The nanobody in this design run covers a mostly helical face of a bacterial RelE/ParE family toxin, from a type II toxin-antitoxin system. Small and medium hydrophobic side chains make up the middle of that face, with charged residues around them. Nothing here rests on a binding measurement: every structure and every effect is a prediction.

Target: MMRVLWSRRAQRDVRRILEFLRDRNPLAAVAVAESLVAAGNALARMPMRYPERGDGYREMVVSRYHYIVRYELLADPDDKKRLAVGILSVWHPAQDRL

Starting nanobody: EVQLVESGGGLVQAGGSLRLFCAASGFTFSNYNMAWLRQAPGKRREWVALILPFGVSVYADSVKDRFTISRDNAKNTVSLQMNSLKPEDTAIYFCARYRNREVDLWGQGTQVTVSS

This is the structural model for those sequences.
Amino acid sequence: MMRVLWSRRAQRDVRRILEFLRDRNPLAAVAVAESLVAAGNALARMPMRYPERGDGYREMVVSRYHYIVRYELLADPDDKKRLAVGILSVWHPAQDRL
Amino acid sequence: EVQLVESGGGLVQAGGSLRLFCAASGFTFSNYNMAWLRQAPGKRREWVALILPFGVSVYADSVKDRFTISRDNAKNTVSLQMNSLKPEDTAIYFCARYRNREVDLWGQGTQVTVSS
Repeated sequence: MMRVLWSRRAQRDVRRILEFLRDRNPLAAVAVAESLVAAGNALARMPMRYPERGDGYREMVVSRYHYIVRYELLADPDDKKRLAVGILSVWHPAQDRL
Repeated sequence: EVQLVESGGGLVQAGGSLRLFCAASGFTFSNYNMAWLRQAPGKRREWVALILPFGVSVYADSVKDRFTISRDNAKNTVSLQMNSLKPEDTAIYFCARYRNREVDLWGQGTQVTVSS
């Protein structure tokens, strides 16, 4: 099972999403947080499940909420003989300014 | 092996402060919503504060602006800084892990007593 690494940008994206939801509907923030983390970590099992979109990255749709998770495969920083999943960003195509 | 251990409770006068700590072990801590809940004598257990992945916090109205929840994913700890304490804050405080929108792991609790 591959490691899943959340980039600094991806962490900021998730924080902004969750802060926006918390201020409007705290229960939605709790549910979205659980779903985003679970979806991202599920990439450890099947990292090639979603098609490439160019420039070597892939996009996963979190189906319940329609968030887009952009990720790549990279060398594991702790074991360069293995691949890891690097999550690059998280965004919503219809709600750019949550 | 999977457990949460609370500490930092005690007796404090109204207006005072306490900091609670929760040490987590046996699971991938950074992946979970974590919470503090409390139970006052004769009352149901109520949530106090949640901390989501990546450090986003949510508070019950009764403690907003007085309590601060935080997490340290490197040390697998959750803390609750409690300021401007009131006698109504007297309770056993529990650290909790959420899974599927429910608490699925509890600590043993730590007593906080606020004297008037």

Residues are numbered sequentially along each chain, not by an antibody scheme. At the start, the binder's CDR2 lies across the target's W6, V14, L18, A33 and V37 and reaches R22, while CDR1 meets the target's N41 and CDR3 its A31 and E34. Each variant makes one swap in the template, the best design so far, and is compared with it.

## Variant 1: N33H

A change is made to the binder's CDR1: N33H. The predicted outcome for binding is a decline. The asparagine only grazes the target's V30, A33 and E34, whereas histidine presses against A33 and E34. Elsewhere, the binder's L50 and R101 gain contacts, but its N31 loses a hydrogen bond to the target's N41, and its L52 leaves the target's A29 and V30. This mixed exchange offers no clear cause, and the template stays.

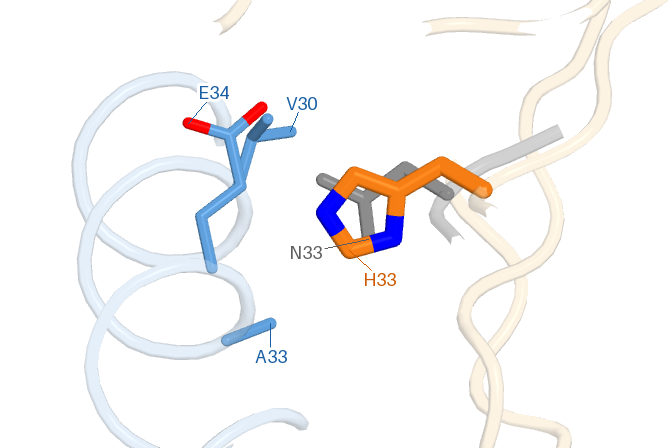
N33H beside the target's V30, A33 and E34, with the old side chain in gray, the new one in orange and target residues in blue. These views use one predicted model apiece and draw its polar contacts as dashes; a bond that most other predictions lack is treated as absent in the text.

## Variant 2: F54L

There is reason to expect that F54L, in CDR2, makes binding much weaker. Phenylalanine rests against the target's W6, Q11 and V14, and with leucine the complex cannot be modelled with confidence. Leucine is hydrophobic too, so the patch probably needs the reach and flat surface of an aromatic ring. F54 stays.

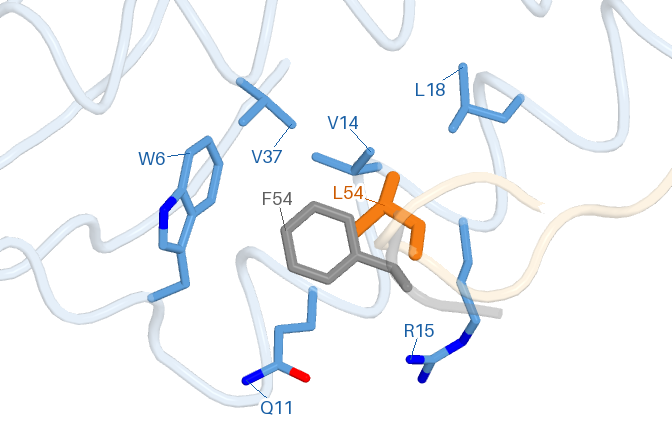
F54L, with the variant laid onto the earlier design's pose, near the target's W6, Q11, V14, R15, L18 and V37.

## Variant 3: R99H

Introducing R99H into CDR3 is predicted to raise binding. Both side chains merely brush the target's E34, but the pose shifts. The binder's N33 now sits against the target's A33 and hydrogen bonds to its backbone and to E34, while the binder's N31 loses its bond to N41 and L52 leaves the target's A29 and V30. The benefit seems indirect, perhaps from how the nanobody is seated. H99 enters the template.

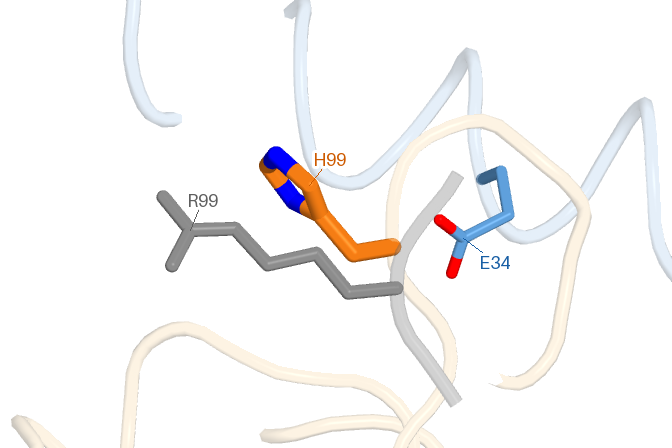
R99H beside the target's E34.

## Variant 4: N31G

The thing to know about N31G, in CDR1, is that it leaves the modelled interaction about as strong as before. The asparagine by now only skims the target's V37 and N41, and glycine keeps a faint touch on V37, so there is apparently little to lose. The binder's N33 drops its new contacts, while its L52 and V58 reach the target's V37 and E19, respectively. The template keeps N31.

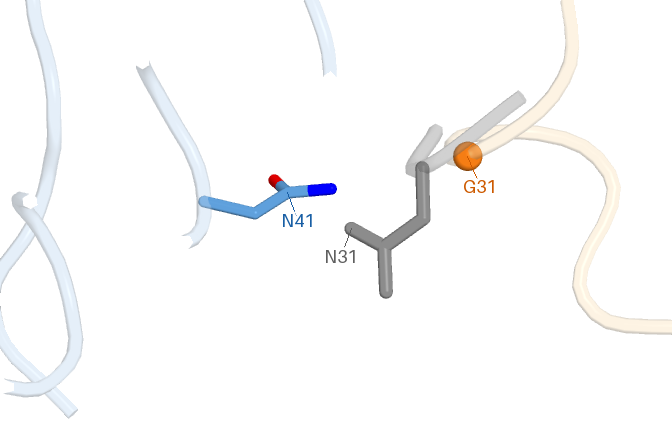
N31G beside the target's N41.

## Variant 5: R101P

R101P, in CDR3, appears detrimental to predicted binding. Arginine lies along the target's A31, E34 and R64, hydrogen bonding to Y65 and, through its own backbone, to E34. Proline is short and has no backbone NH to donate, and it hardly reaches the target. Losing those contacts seems to outweigh any relief from removing a positive charge near R64, so R101 stays.

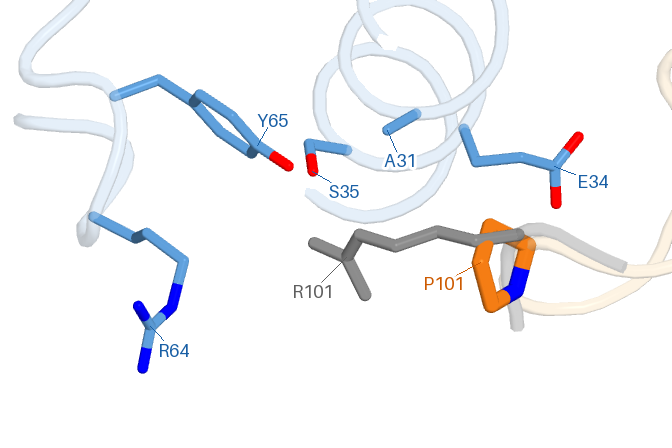
R101P among the target's A31, E34, S35, R64 and Y65.

## Variant 6: R101Y

Another change is made at the same position: R101Y. The expected outcome for binding is a decline. Tyrosine still covers the target's A31, E34 and R64 and adds a hydrogen bond to S35, but the bonds to E34 and Y65 disappear. Proline loses these too, which suggests that arginine's hydrogen bonds matter more than covering the surface. The swap is dropped.

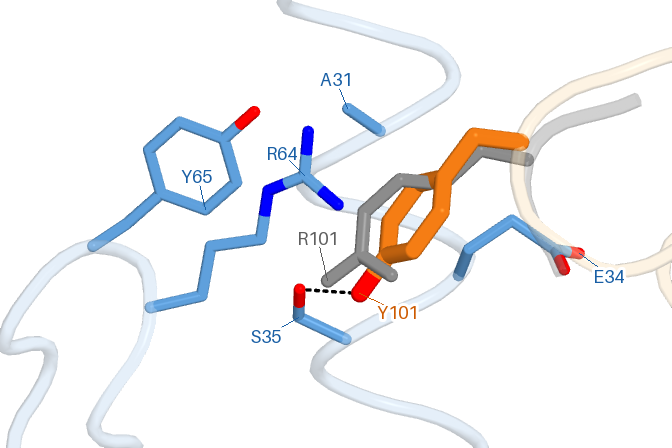
R101Y among the target's A31, E34, S35, R64 and Y65.

## Variant 7: N33S

There is reason to expect that N33S makes binding far weaker. In this template, the asparagine touches the target's A33 and hydrogen bonds to its backbone and to E34. With serine, no reliable binding arrangement emerges. It may simply be too short to fill the space between CDR1 and the helix, and the template is unchanged.

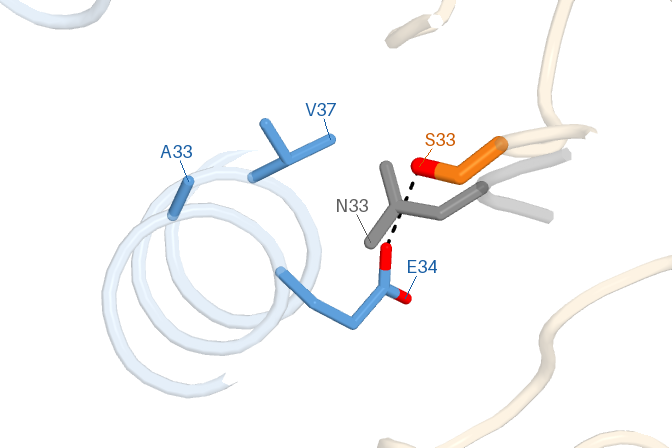
N33S near the target's A33, E34 and V37.

## Variant 8: L52A

Introducing L52A into CDR2 is predicted to lower binding sharply. Leucine spans the target's L18 and A33, whereas alanine scarcely reaches L18. The pose shifts and the binder's N33 loses its hold, which new contacts from its L50, F54 and V56 do not make up for. The leucine probably fills a hydrophobic gap at the center of the interface, and it stays.

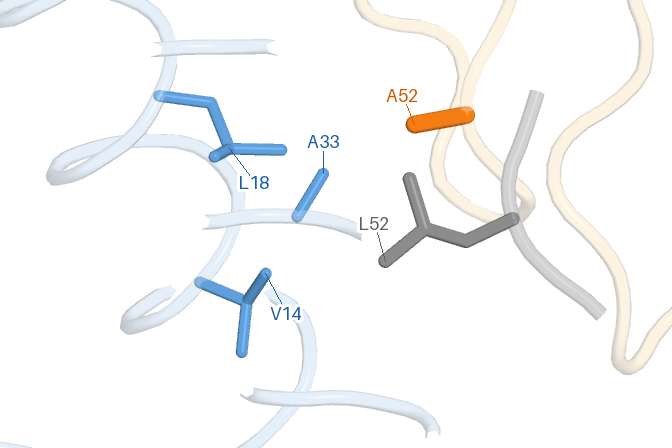
L52A near the target's V14, L18 and A33.

## Variant 9: Y98F

The thing to know about Y98F, in CDR3, is that it weakens the modelled interaction. Tyrosine leans on the target's V30 and E34, but phenylalanine retains only a light touch on E34. Smaller gains and losses appear elsewhere. The hydroxyl is the only chemical difference, so it may supply reach or help position the ring. Y98 stays.

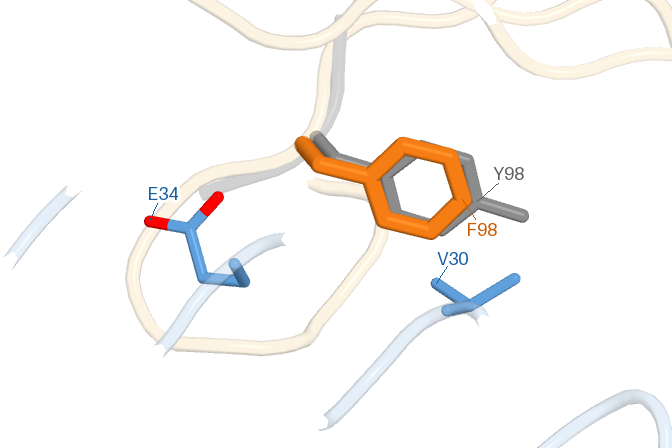
Y98F beside the target's V30 and E34.

## Variant 10: L52G

L52G appears detrimental to predicted binding. The leucine's contacts with the target's L18 and A33 vanish, and the nanobody adopts a different pose, with glycine just grazing V30 and E34. The penalty is smaller than alanine's, but with the pose changed, that says little about side chain size. Both results point to a need for leucine's bulk, and the template keeps it.

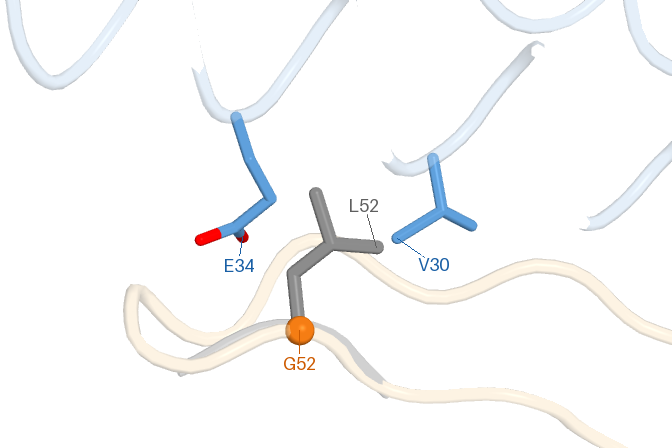
L52G, with the old binder laid onto the new pose, near the target's V30 and E34.

## Variant 11: V58I

A change is made to CDR2: V58I. The predicted outcome for binding is an improvement. Valine contacts the target's L18 and R22, and isoleucine keeps both while extending to E19. Its extra carbon plausibly fits against the nonpolar stems of these charged side chains. The binder's L52 also reaches the target's V37, although the binder's N33 loses its hydrogen bonds and close packing. I58 joins H99 in the template.

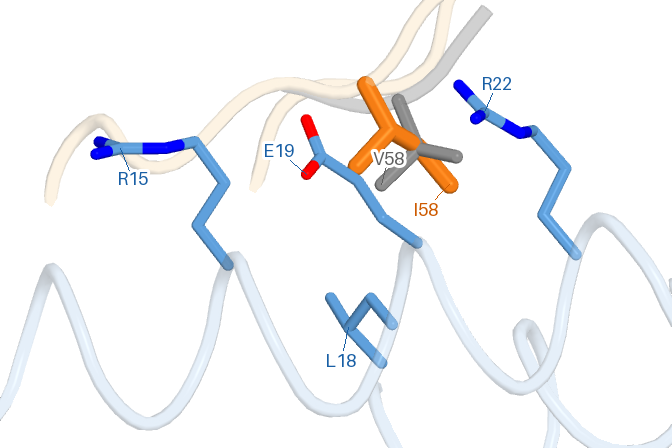
V58I near the target's R15, L18, E19 and R22.

## Variant 12: Y59M

There is reason to expect that Y59M, in CDR2, makes binding neither stronger nor weaker. This position hydrogen bonds to the target's R22 through its backbone, which methionine does just as tyrosine does. The binder's N33 regains its hydrogen bonds, with no evident benefit. The template keeps Y59.

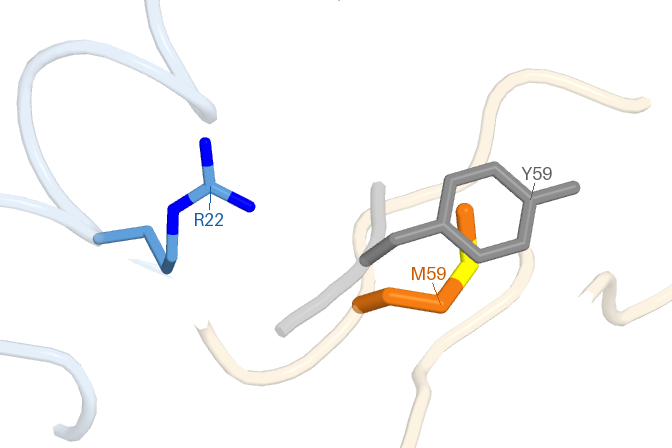
Y59M beside the target's R22.

## Variant 13: N33L

Introducing N33L is predicted to raise binding. In the current template, the asparagine only skims the target's A33, E34 and V37, while leucine fits snugly against A33 and E34. Asparagine's hydrogen bonds come and go between variants, and a nonpolar side chain of similar size can fill the space without needing them. Shape probably counts too, given how the shorter serine and the flat, polar histidine fare in earlier templates. L33 is carried forward.

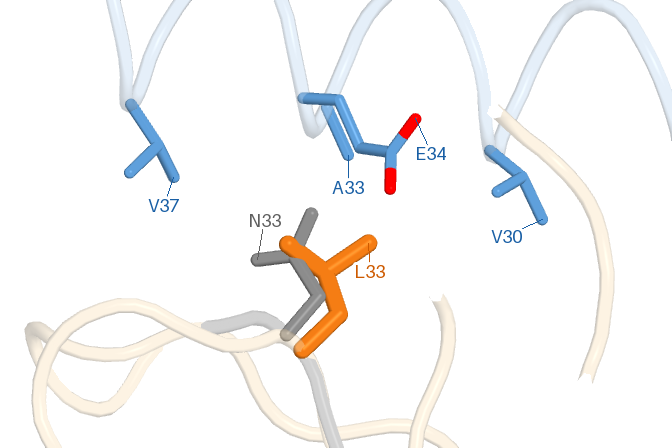
N33L near the target's V30, A33, E34 and V37.

## Variant 14: L33F

The thing to know about L33F is that it greatly weakens the modelled interaction. Phenylalanine keeps leucine's contacts with the target's A33 and E34 and adds V37. However, the binder's L52 loses the target's A33 and V37, and its P53 loses V37, even as its F54 picks that residue up. The ring seems to crowd CDR2 off the helix, so L33 stays.

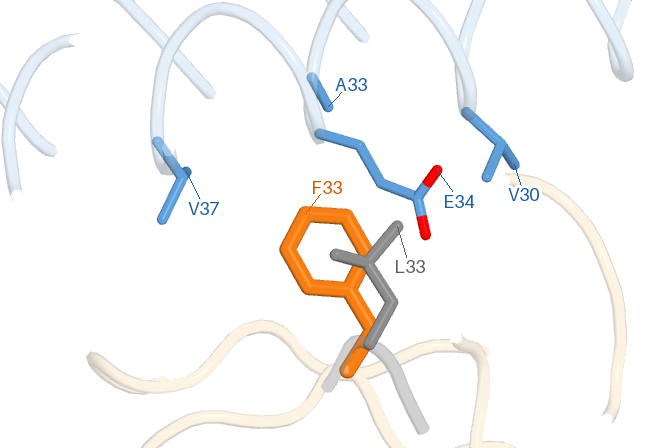
L33F near the target's V30, A33, E34 and V37.

## Variant 15: N31S

N31S appears inconsequential for predicted binding. Asparagine brushes the target's V37 and N41, serine brushes only V37, and the binder's L33 gains contact with V37. As with glycine, shortening this edge residue seems to cost little. The template is unchanged.

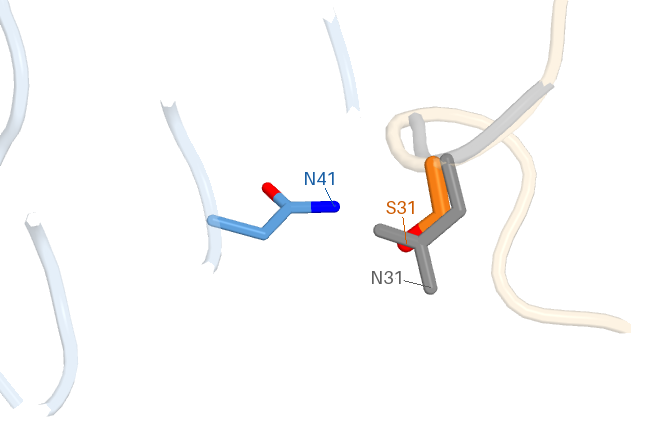
N31S beside the target's N41.

## Variant 16: Y98M

A change is made to CDR3: Y98M. The expected outcome for binding is a decline. Tyrosine rests on the target's V30, whereas methionine makes only glancing contact with V30 and E34. Phenylalanine also loses its hold on V30, so hydrophobic character alone is apparently not enough. Y98 stays.

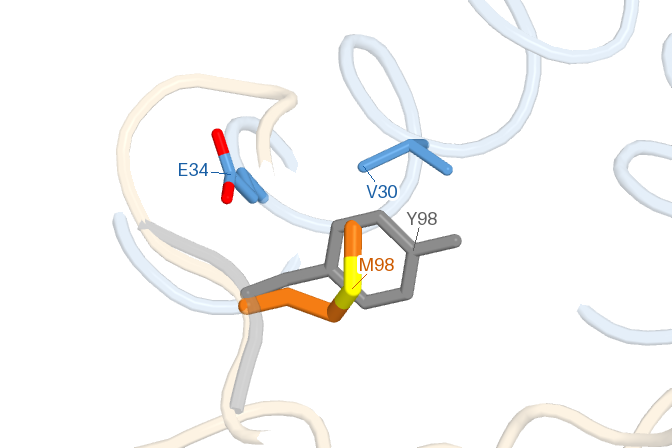
Y98M beside the target's V30 and E34.

## What this surface asks of a binder

The best design carries R99H, V58I and N33L. It is predicted to bind far better than the starting nanobody, and its interface is modelled with confidence.

Final nanobody: EVQLVESGGGLVQAGGSLRLFCAASGFTFSNYLMAWLRQAPGKRREWVALILPFGVSIYADSVKDRFTISRDNAKNTVSLQMNSLKPEDTAIYFCARYHNREVDLWGQGTQVTVSS

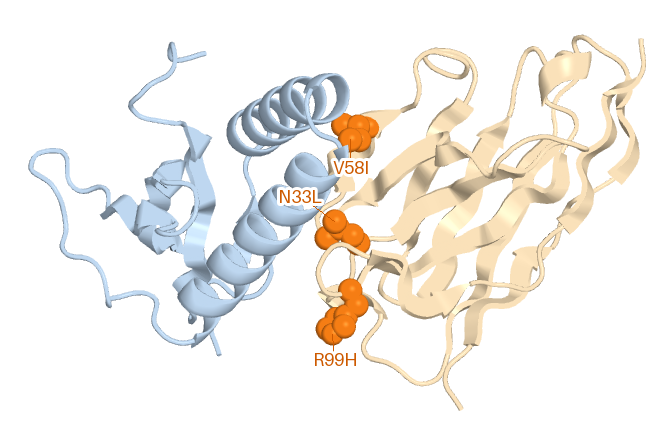
The whole final complex, with the target in pale blue, the binder in pale orange and the side chains that differ from the start as orange spheres.

The predictions favor a closely fitted hydrophobic core. In the binder's CDR2, that means an aromatic ring at 54 against the target's W6 and V14, leucine at 52 across its L18, A33 and V37, and isoleucine at 58 along its L18, E19 and R22. In CDR1, position 33 does best with a medium-sized aliphatic side chain against the target's A33 and E34.

In CDR3, the predictions favor tyrosine at 98 on the target's V30, histidine over arginine at 99, and arginine at 101, whose backbone joins that of N100 in hydrogen bonding to the target's E34. Binder positions 31 and 59 tolerate the swaps tried, with 59 holding the target's R22 through its backbone.

The swaps to avoid, by these predictions, are those that shrink the binder's L52 or F54, replace its Y98 or R101, or put a ring or a very short side chain at its position 33.